# Fitting a helical minibinder to rat beta-microseminoprotein

The binder covers a surface of rat beta-microseminoprotein made mostly of beta strands. Aromatic side chains and cysteines form its middle, and both ends of the target chain meet at one side. The binder, 65 residues long, lays two helices across this surface. Every structure and outcome here is computed, and none of these binders has been made or assayed.

Target sequence: ACSIQRLKRLPNEKSDECTDVDGGKHVLNTYWQKNCEWCFCEKTAITCCTKTLIPVSYDKKRCQRQFHSENCTYSVVERTNPGKTCPVNGWTI

Starting binder: SKERKRIYAMYERFLKEFMKHLKRRIKKLKKNPSPENREELKEAKEHYRELKEFLKKIRKLKKAA

Here is the predicted structure of the unmutated complex.
Amino acid sequence: ACSIQRLKRLPNEKSDECTDVDGGKHVLNTYWQKNCEWCFCEKTAITCCTKTLIPVSYDKKRCQRQFHSENCTYSVVERTNPGKTCPVNGWTI
Amino acid sequence: SKERKRIYAMYERFLKEFMKHLKRRIKKLKKNPSPENREELKEAKEHYRELKEFLKKIRKLKKAA
């Protein structure tokens, strides 16, 4: 999923920067990563989109999804044997 | 569904725009070497590869939708 932060600029405010909701400053037409999202600074908006695919079709009785924050991914493993992966038949974002 | 196809198309356009601007930045960094620019260039190339691979994943999801 993606979110859009529309930019409201004052007169005399630089139009070559974006200020995000946390006060961070970013240059026009650059991107950054935060909280497993890609974010991009455009003239009128900051757009952030998740980089994490979500597994949605797998055996939910025998398997559970496991989030790995170090690379922003899910794996699907057996509940009783987490070292063993499960087949995933469908993903979404 | 029509909504999921719109989401995947938005991601595809978003990623393509990212990659275009990142490619321009990579060209600039190659022309102006410095220790700082060399490190940024390495990171930019890694990010470009990541975006390219993710675009392939999005196209697969779009085709399956």

On the binder's first helix, Tyr11 reaches the target's chain ends, while Phe14 and Phe18 lie against target Trp38 and Phe40. On the second, His47 meets target Tyr31, and binder Glu50, Leu51 and Phe54 gather around target Trp38. Each round mutates the incumbent, the best binder so far, and is judged against it.

## Round 1

His47→Met, Glu50→Gln and Phe54→Glu, all on the second helix, give a far poorer predicted binder. In the incumbent, His47 hydrogen-bonds to target Tyr31, Glu50 forms a salt bridge with target Lys51, and Phe54 covers target Trp38, Lys51, Leu53 and Ile93. The variant cannot be placed reliably. Removing a charge pair and putting a carboxylate on a largely nonpolar patch are both plausible costs.

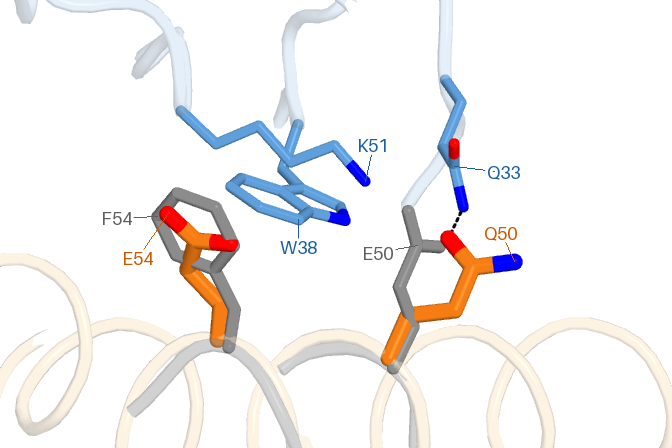
Phe54→Glu and Glu50→Gln, with the old binder laid onto the new pose, show old side chains in gray, new ones in orange, and target Gln33, Trp38 and Lys51 in blue. Dashes in these pictures mark polar contacts in a single prediction; some don't hold up in repeat predictions, and the text doesn't count them.

## Round 2

With Phe14→Glu, His21→Leu and His47→Ala, predicted binding is greatly improved, and this variant becomes the incumbent. Phe14 lay against target Trp38, Phe40, Thr47 and Cys49, whereas Glu14 hydrogen-bonds to the backbone of target Cys2. Leu21 stays on target Phe40 and exchanges Asn29 for Glu42. Ala47 still touches target Tyr31, without the hydrogen bond.

The pose shifts, bringing binder Leu15 and Phe18 onto target Cys49 and letting binder Tyr8 bond to the backbone of target Trp91, while binder Met10 and Tyr11 give up some contact. The new seating may matter more than any single mutation.

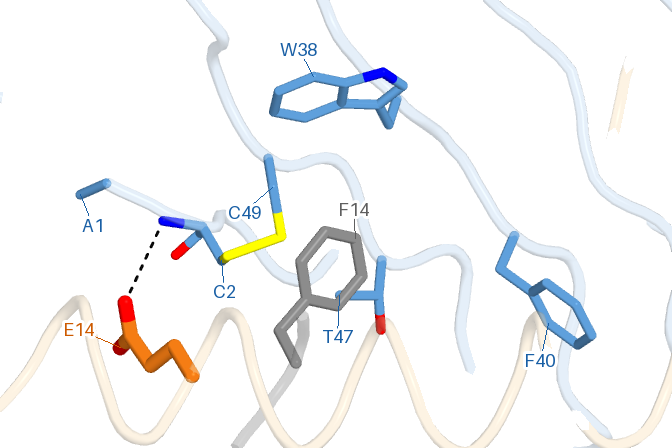
Phe14→Glu is shown with target Ala1, Cys2, Trp38, Phe40, Thr47 and Cys49.

## Round 3

Arg4→Thr, Glu40→Leu and Phe54→Leu together rank far lower. Binder Arg4 and Glu40 only graze the target, but Phe54 rests on target Trp38, Lys51 and Leu53. Losing that broad ring is the likeliest cause, though the variant has no dependable pose to confirm it.

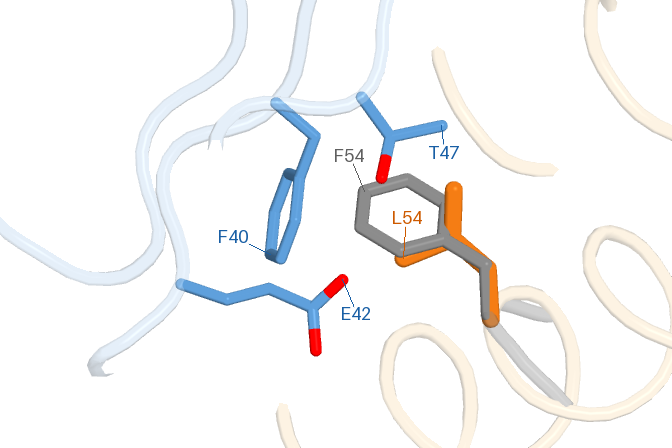
Phe54→Leu appears near target Phe40, Glu42 and Thr47, with the old binder overlaid on the new pose.

## Round 4

The combination of Arg4→Met, Leu21→His and Phe54→Met probably comes out behind in the prediction. Met4 stays peripheral, and His21 touches target Phe40 and Glu42 as leucine did. Met54 keeps target Lys51 and Leu53 but loses Trp38, suggesting that a flexible chain replaces the ring imperfectly. Contacts also change elsewhere, including the loss of binder Glu50's hydrogen bond to target Gln33.

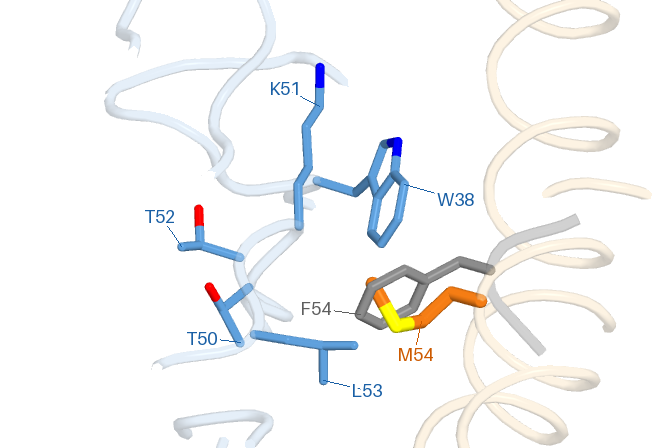
Phe54→Met is drawn beside target Trp38, Thr50, Lys51, Thr52 and Leu53.

## Round 5

Tyr11→Leu, Leu21→Met and Leu51→Tyr leave predicted binding about unchanged, so the incumbent stays. The pose, however, is different: Leu11 lands on target Tyr31 and Gln33, and Met21 on target Leu53. Binder position 51 leaves target Trp38, and its new tyrosine takes over much of Tyr11's role, touching target Cys2 and Ile93 and hydrogen-bonding to the backbone of target Thr50. This site seems to suit a tyrosine from either helix.

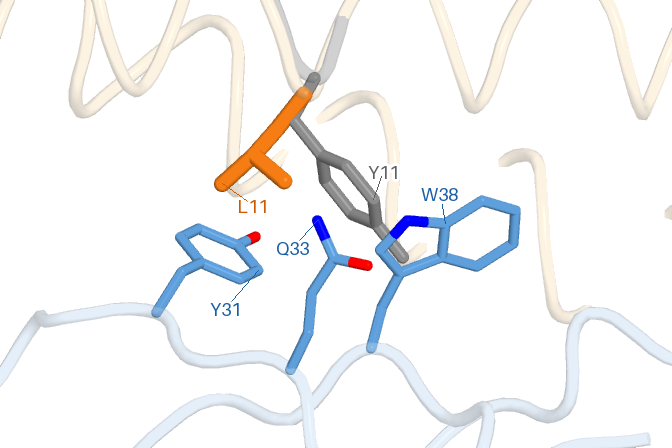
Tyr11→Leu is shown with target Tyr31, Gln33 and Trp38, the old binder superposed on the new pose.

## Round 6

Arg4→Met, Tyr11→Leu and Leu21→His are predicted to weaken binding severely. No trustworthy pose emerges. Leucine cannot make Tyr11's hydrogen bond to the backbone of target Thr50, and this time no substitute tyrosine is supplied. The other mutations both appeared in the milder round 4, which casts suspicion on position 11 without isolating it.

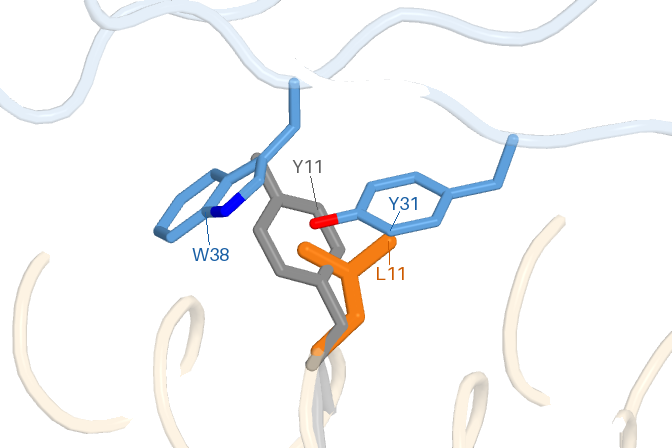
Tyr11→Leu appears beside target Tyr31 and Trp38, with the old binder laid onto the new pose.

## Round 7

A variant with Arg4→Gln, Phe18→Tyr and Glu50→Ser ranks far lower. Its placement is uncertain, leaving only the old contacts as clues. Arg4 is marginal, but Phe18 sits among target Trp38, Cys39, Phe40, Thr47 and Cys49, where an added hydroxyl may lack room or a partner. Serine, short and neutral, is unlikely to replace Glu50's links to target Gln33, Trp38 and Lys51.

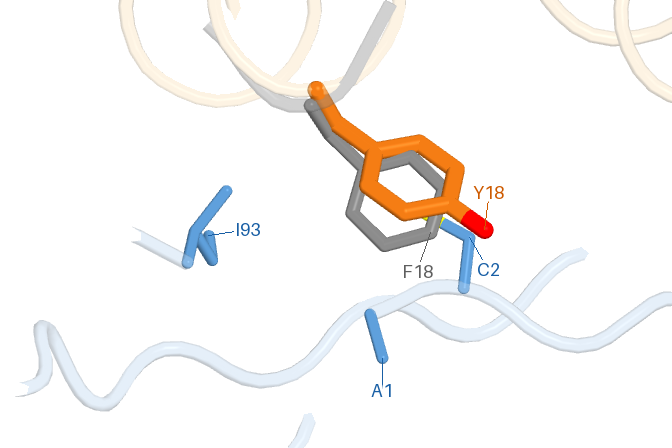
Phe18→Tyr is drawn with target Ala1, Cys2 and Ile93, the old binder overlaid on the new pose.

## Round 8

After Lys57→Ile, predicted binding is essentially unchanged, and the mutation is not kept. This second-helix lysine has no lasting contact with the target, and isoleucine only brushes target Leu53. Binder Arg4 also settles against target Gly90. The new nonpolar side chain probably buries too little surface to matter.

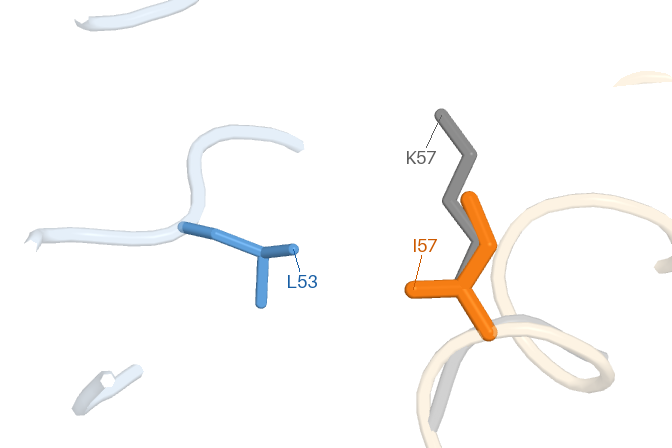
Lys57→Ile is shown next to target Leu53.

## Round 9

Arg4→Met, Met10→Glu and Ala44→Leu make a better predicted binder, and all three pass into the new incumbent. Met4 skims target Trp91 and Thr92. Position 10 has no stable contact before or after, so a charged side chain may be comfortable there. Leu44 rests against target Tyr31, which alanine hardly reached, and binder Leu22 gains target Phe40. Fuller coverage of these rings could explain the gain, but the mutations' shares cannot be separated.

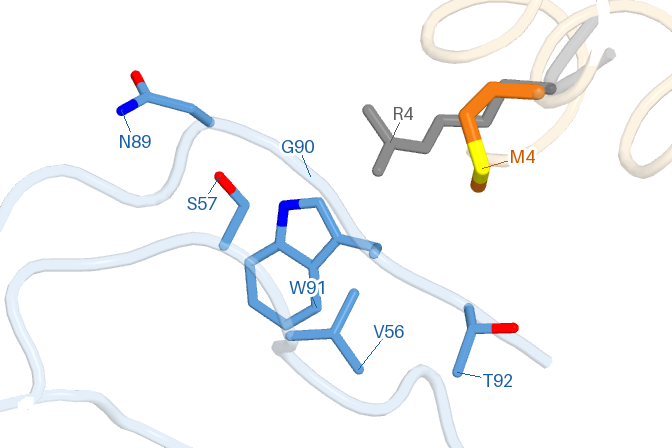
Arg4→Met appears with target Val56, Ser57, Asn89, Gly90, Trp91 and Thr92.

## Round 10

Predicted binding is sharply reduced by Tyr11→Gln, Leu51→Ile and Phe54→Met. Gln11 hydrogen-bonds to the backbone of target Ile93 but abandons target Ala1, Cys2 and Thr50. Ile51 remains on target Trp38, while Met54 loses that ring and picks up target Ile93. A new salt bridge from binder Arg24 to target Glu42 apparently cannot offset the removal of both aromatic side chains.

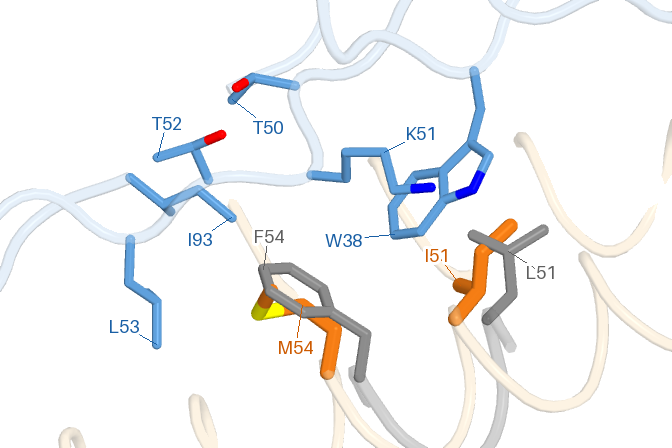
Phe54→Met and Leu51→Ile are shown with target Trp38, Lys51, Leu53 and Ile93.

## Round 11

Lys57→Ile, now on the updated incumbent, comes out about level in the prediction and is left out. Isoleucine again makes glancing contact with target Leu53 where lysine had no steady partner. Binder Leu15 loses target Cys49 and binder Leu61 loses target Trp91, with little apparent net effect.

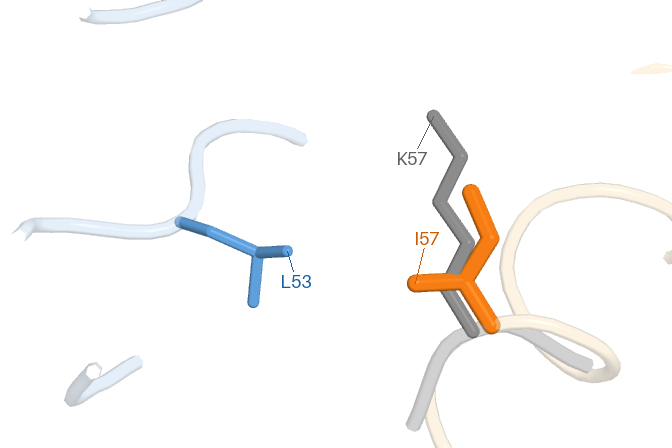
Lys57→Ile is drawn alongside target Leu53.

## Round 12

Tyr11→Asp alone yields a poorer predicted binder. The pose changes, with Asp11 hydrogen-bonding to target Tyr31 and Gln33 and touching Trp38, away from the chain ends that held the tyrosine. A short, charged side chain presumably can neither cover target Cys2 and Ile93 nor reach the backbone of target Thr50.

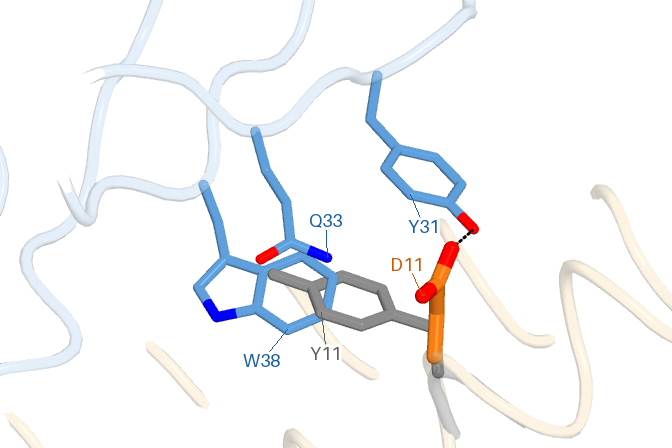
Tyr11→Asp appears with target Tyr31, Gln33 and Trp38, the old binder superposed on the new pose.

## Round 13

Glu43→Met ranks slightly lower. From the second helix, methionine leans on target Tyr31, which glutamate only grazed. Meanwhile binder Arg25 loses target Phe40, and binder Leu61 loses target Trp91. These losses may just outweigh the local gain, a reason to inspect the whole interface after any mutation.

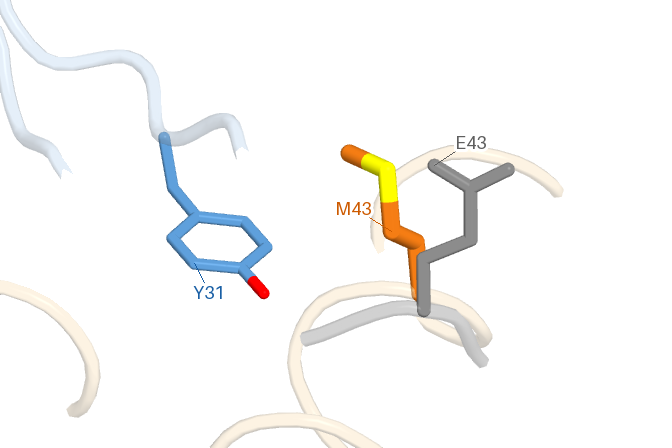
Glu43→Met is shown beside target Tyr31.

## Round 14

With Tyr11→Met, Ala47→Asp and Glu50→Val, the design falls far behind in the prediction. Its position on the target is unresolved. Each mutation has a possible cost: Met11 lacks tyrosine's ring and hydroxyl, Asp47 puts charge where alanine met target Tyr31, and Val50 cannot form the salt bridge to target Lys51.

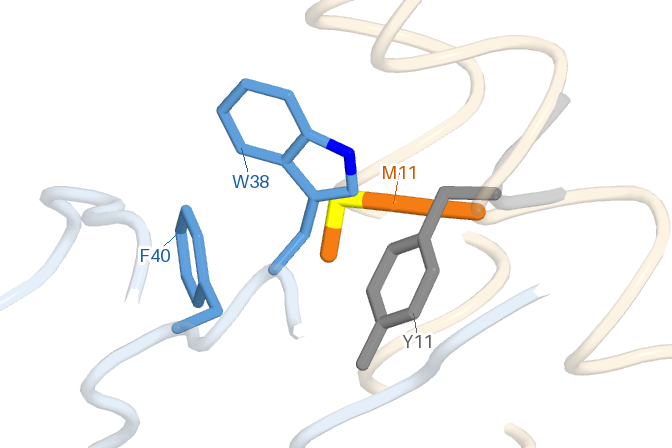
Tyr11→Met is drawn near target Trp38 and Phe40, with the old binder laid onto the new pose.

## Round 15

Tyr11→Met, Glu17→Gln and Lys52→Ala produce a much poorer predicted binder. Again no pose is reliable. Binder Glu17 and Lys52 have no persistent target contacts in the incumbent, so losing Tyr11's hold on the target's chain ends is the simplest explanation. Effects of the other mutations on charge or helix stability remain possible.

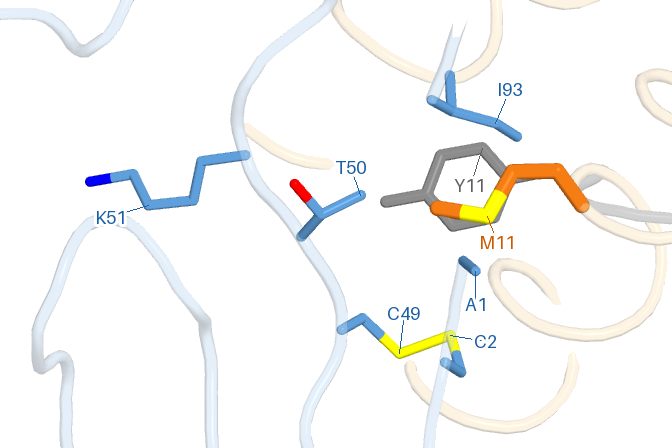
Tyr11→Met appears among target Ala1, Cys2, Cys49, Thr50, Lys51 and Ile93.

## Round 16

Leu51→Met is predicted to strengthen binding, and the variant takes over as incumbent. Both side chains touch target Trp38, so that contact alone does not explain the gain. Unbranched methionine may fit the indole ring more closely and let its neighbors settle. Binder Leu15 now reaches target Trp38 and binder Glu43 meets target Tyr31, although Glu50 loses its bond to target Gln33 and Leu61 leaves target Trp91.

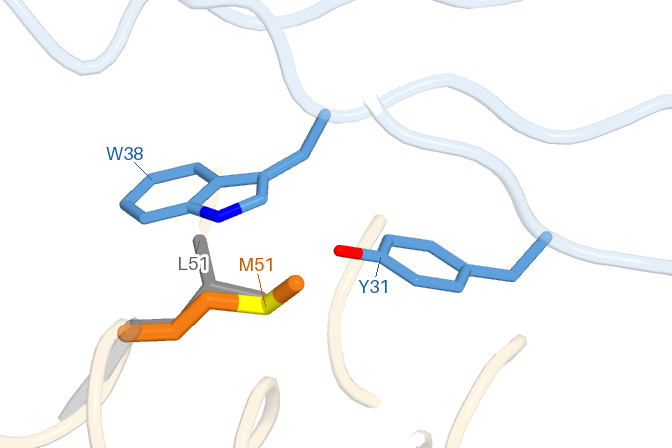
Leu51→Met is shown with target Tyr31 and Trp38.

## Round 17

Tyr11→Ile reduces predicted binding and is not adopted. Isoleucine retains target Ala1 and Ile93 but loses Cys2, Cys49 and the hydrogen bond to the Thr50 backbone. Binder Glu50 and Leu61 recover the contacts they lost in round 16. Hydrophobicity alone seems insufficient at position 11, where tyrosine also offers reach and a hydroxyl.

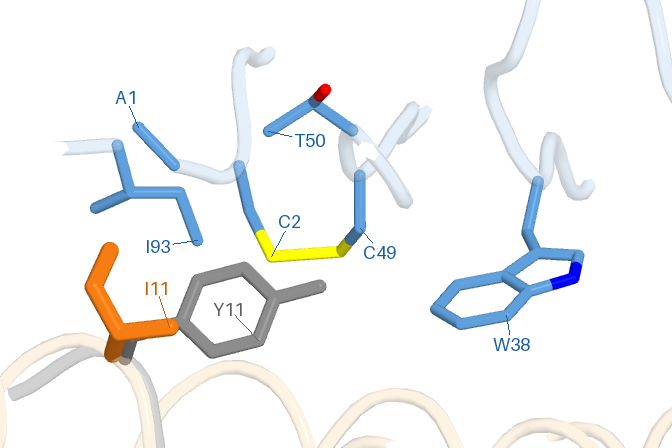
Tyr11→Ile is drawn among target Ala1, Cys2, Trp38, Cys49, Thr50 and Ile93.

## The final design and what the target favors

The best design is the incumbent from round 16, which ranks far higher than the start and has a confidently predicted interface. It carries Arg4→Met, Met10→Glu, Phe14→Glu, His21→Leu, Ala44→Leu, His47→Ala and Leu51→Met.

Final binder: SKEMKRIYAEYERELKEFMKLLKRRIKKLKKNPSPENREELKELKEAYREMKEFLKKIRKLKKAA

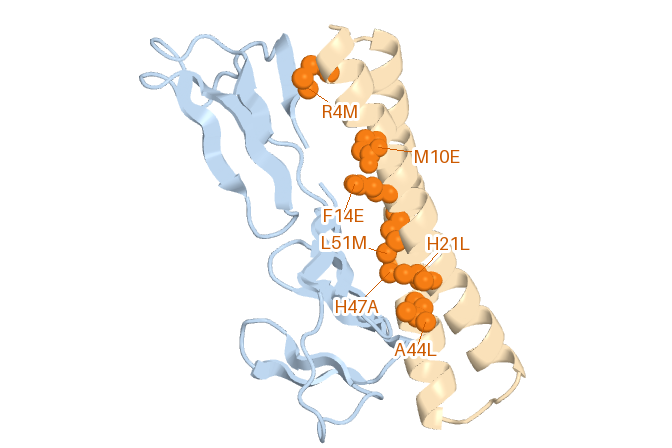
The whole final complex shows the target in pale blue and the binder in pale orange, with side chains that differ from the start as orange spheres.

The predictions most clearly favor tyrosine at binder position 11, where it spans the target's chain ends and bonds to the backbone of target Thr50. Binder Tyr8 and Glu14 add hydrogen bonds to the target backbone at Trp91 and Cys2.

Around target Trp38, they favor methionine over leucine at binder position 51, along with Leu15, phenylalanines at 18 and 54, and a glutamate at 50 to pair with target Lys51. Nonpolar binder residues Leu21, Leu22, Leu44 and Ala47 cover target Phe40 and Tyr31. Apart from Met51, these preferences rest on modelled contacts and grouped mutations, so they are less certain.

Extra hydrophobicity at binder positions 43 and 57 brings no predicted benefit. The changes to avoid are those that strip the rings or charge from the center of this interface, or make its nonpolar contacts polar: losing Tyr11 with no other tyrosine to fill its site and, more tentatively, replacing Phe18, Glu50 or Phe54.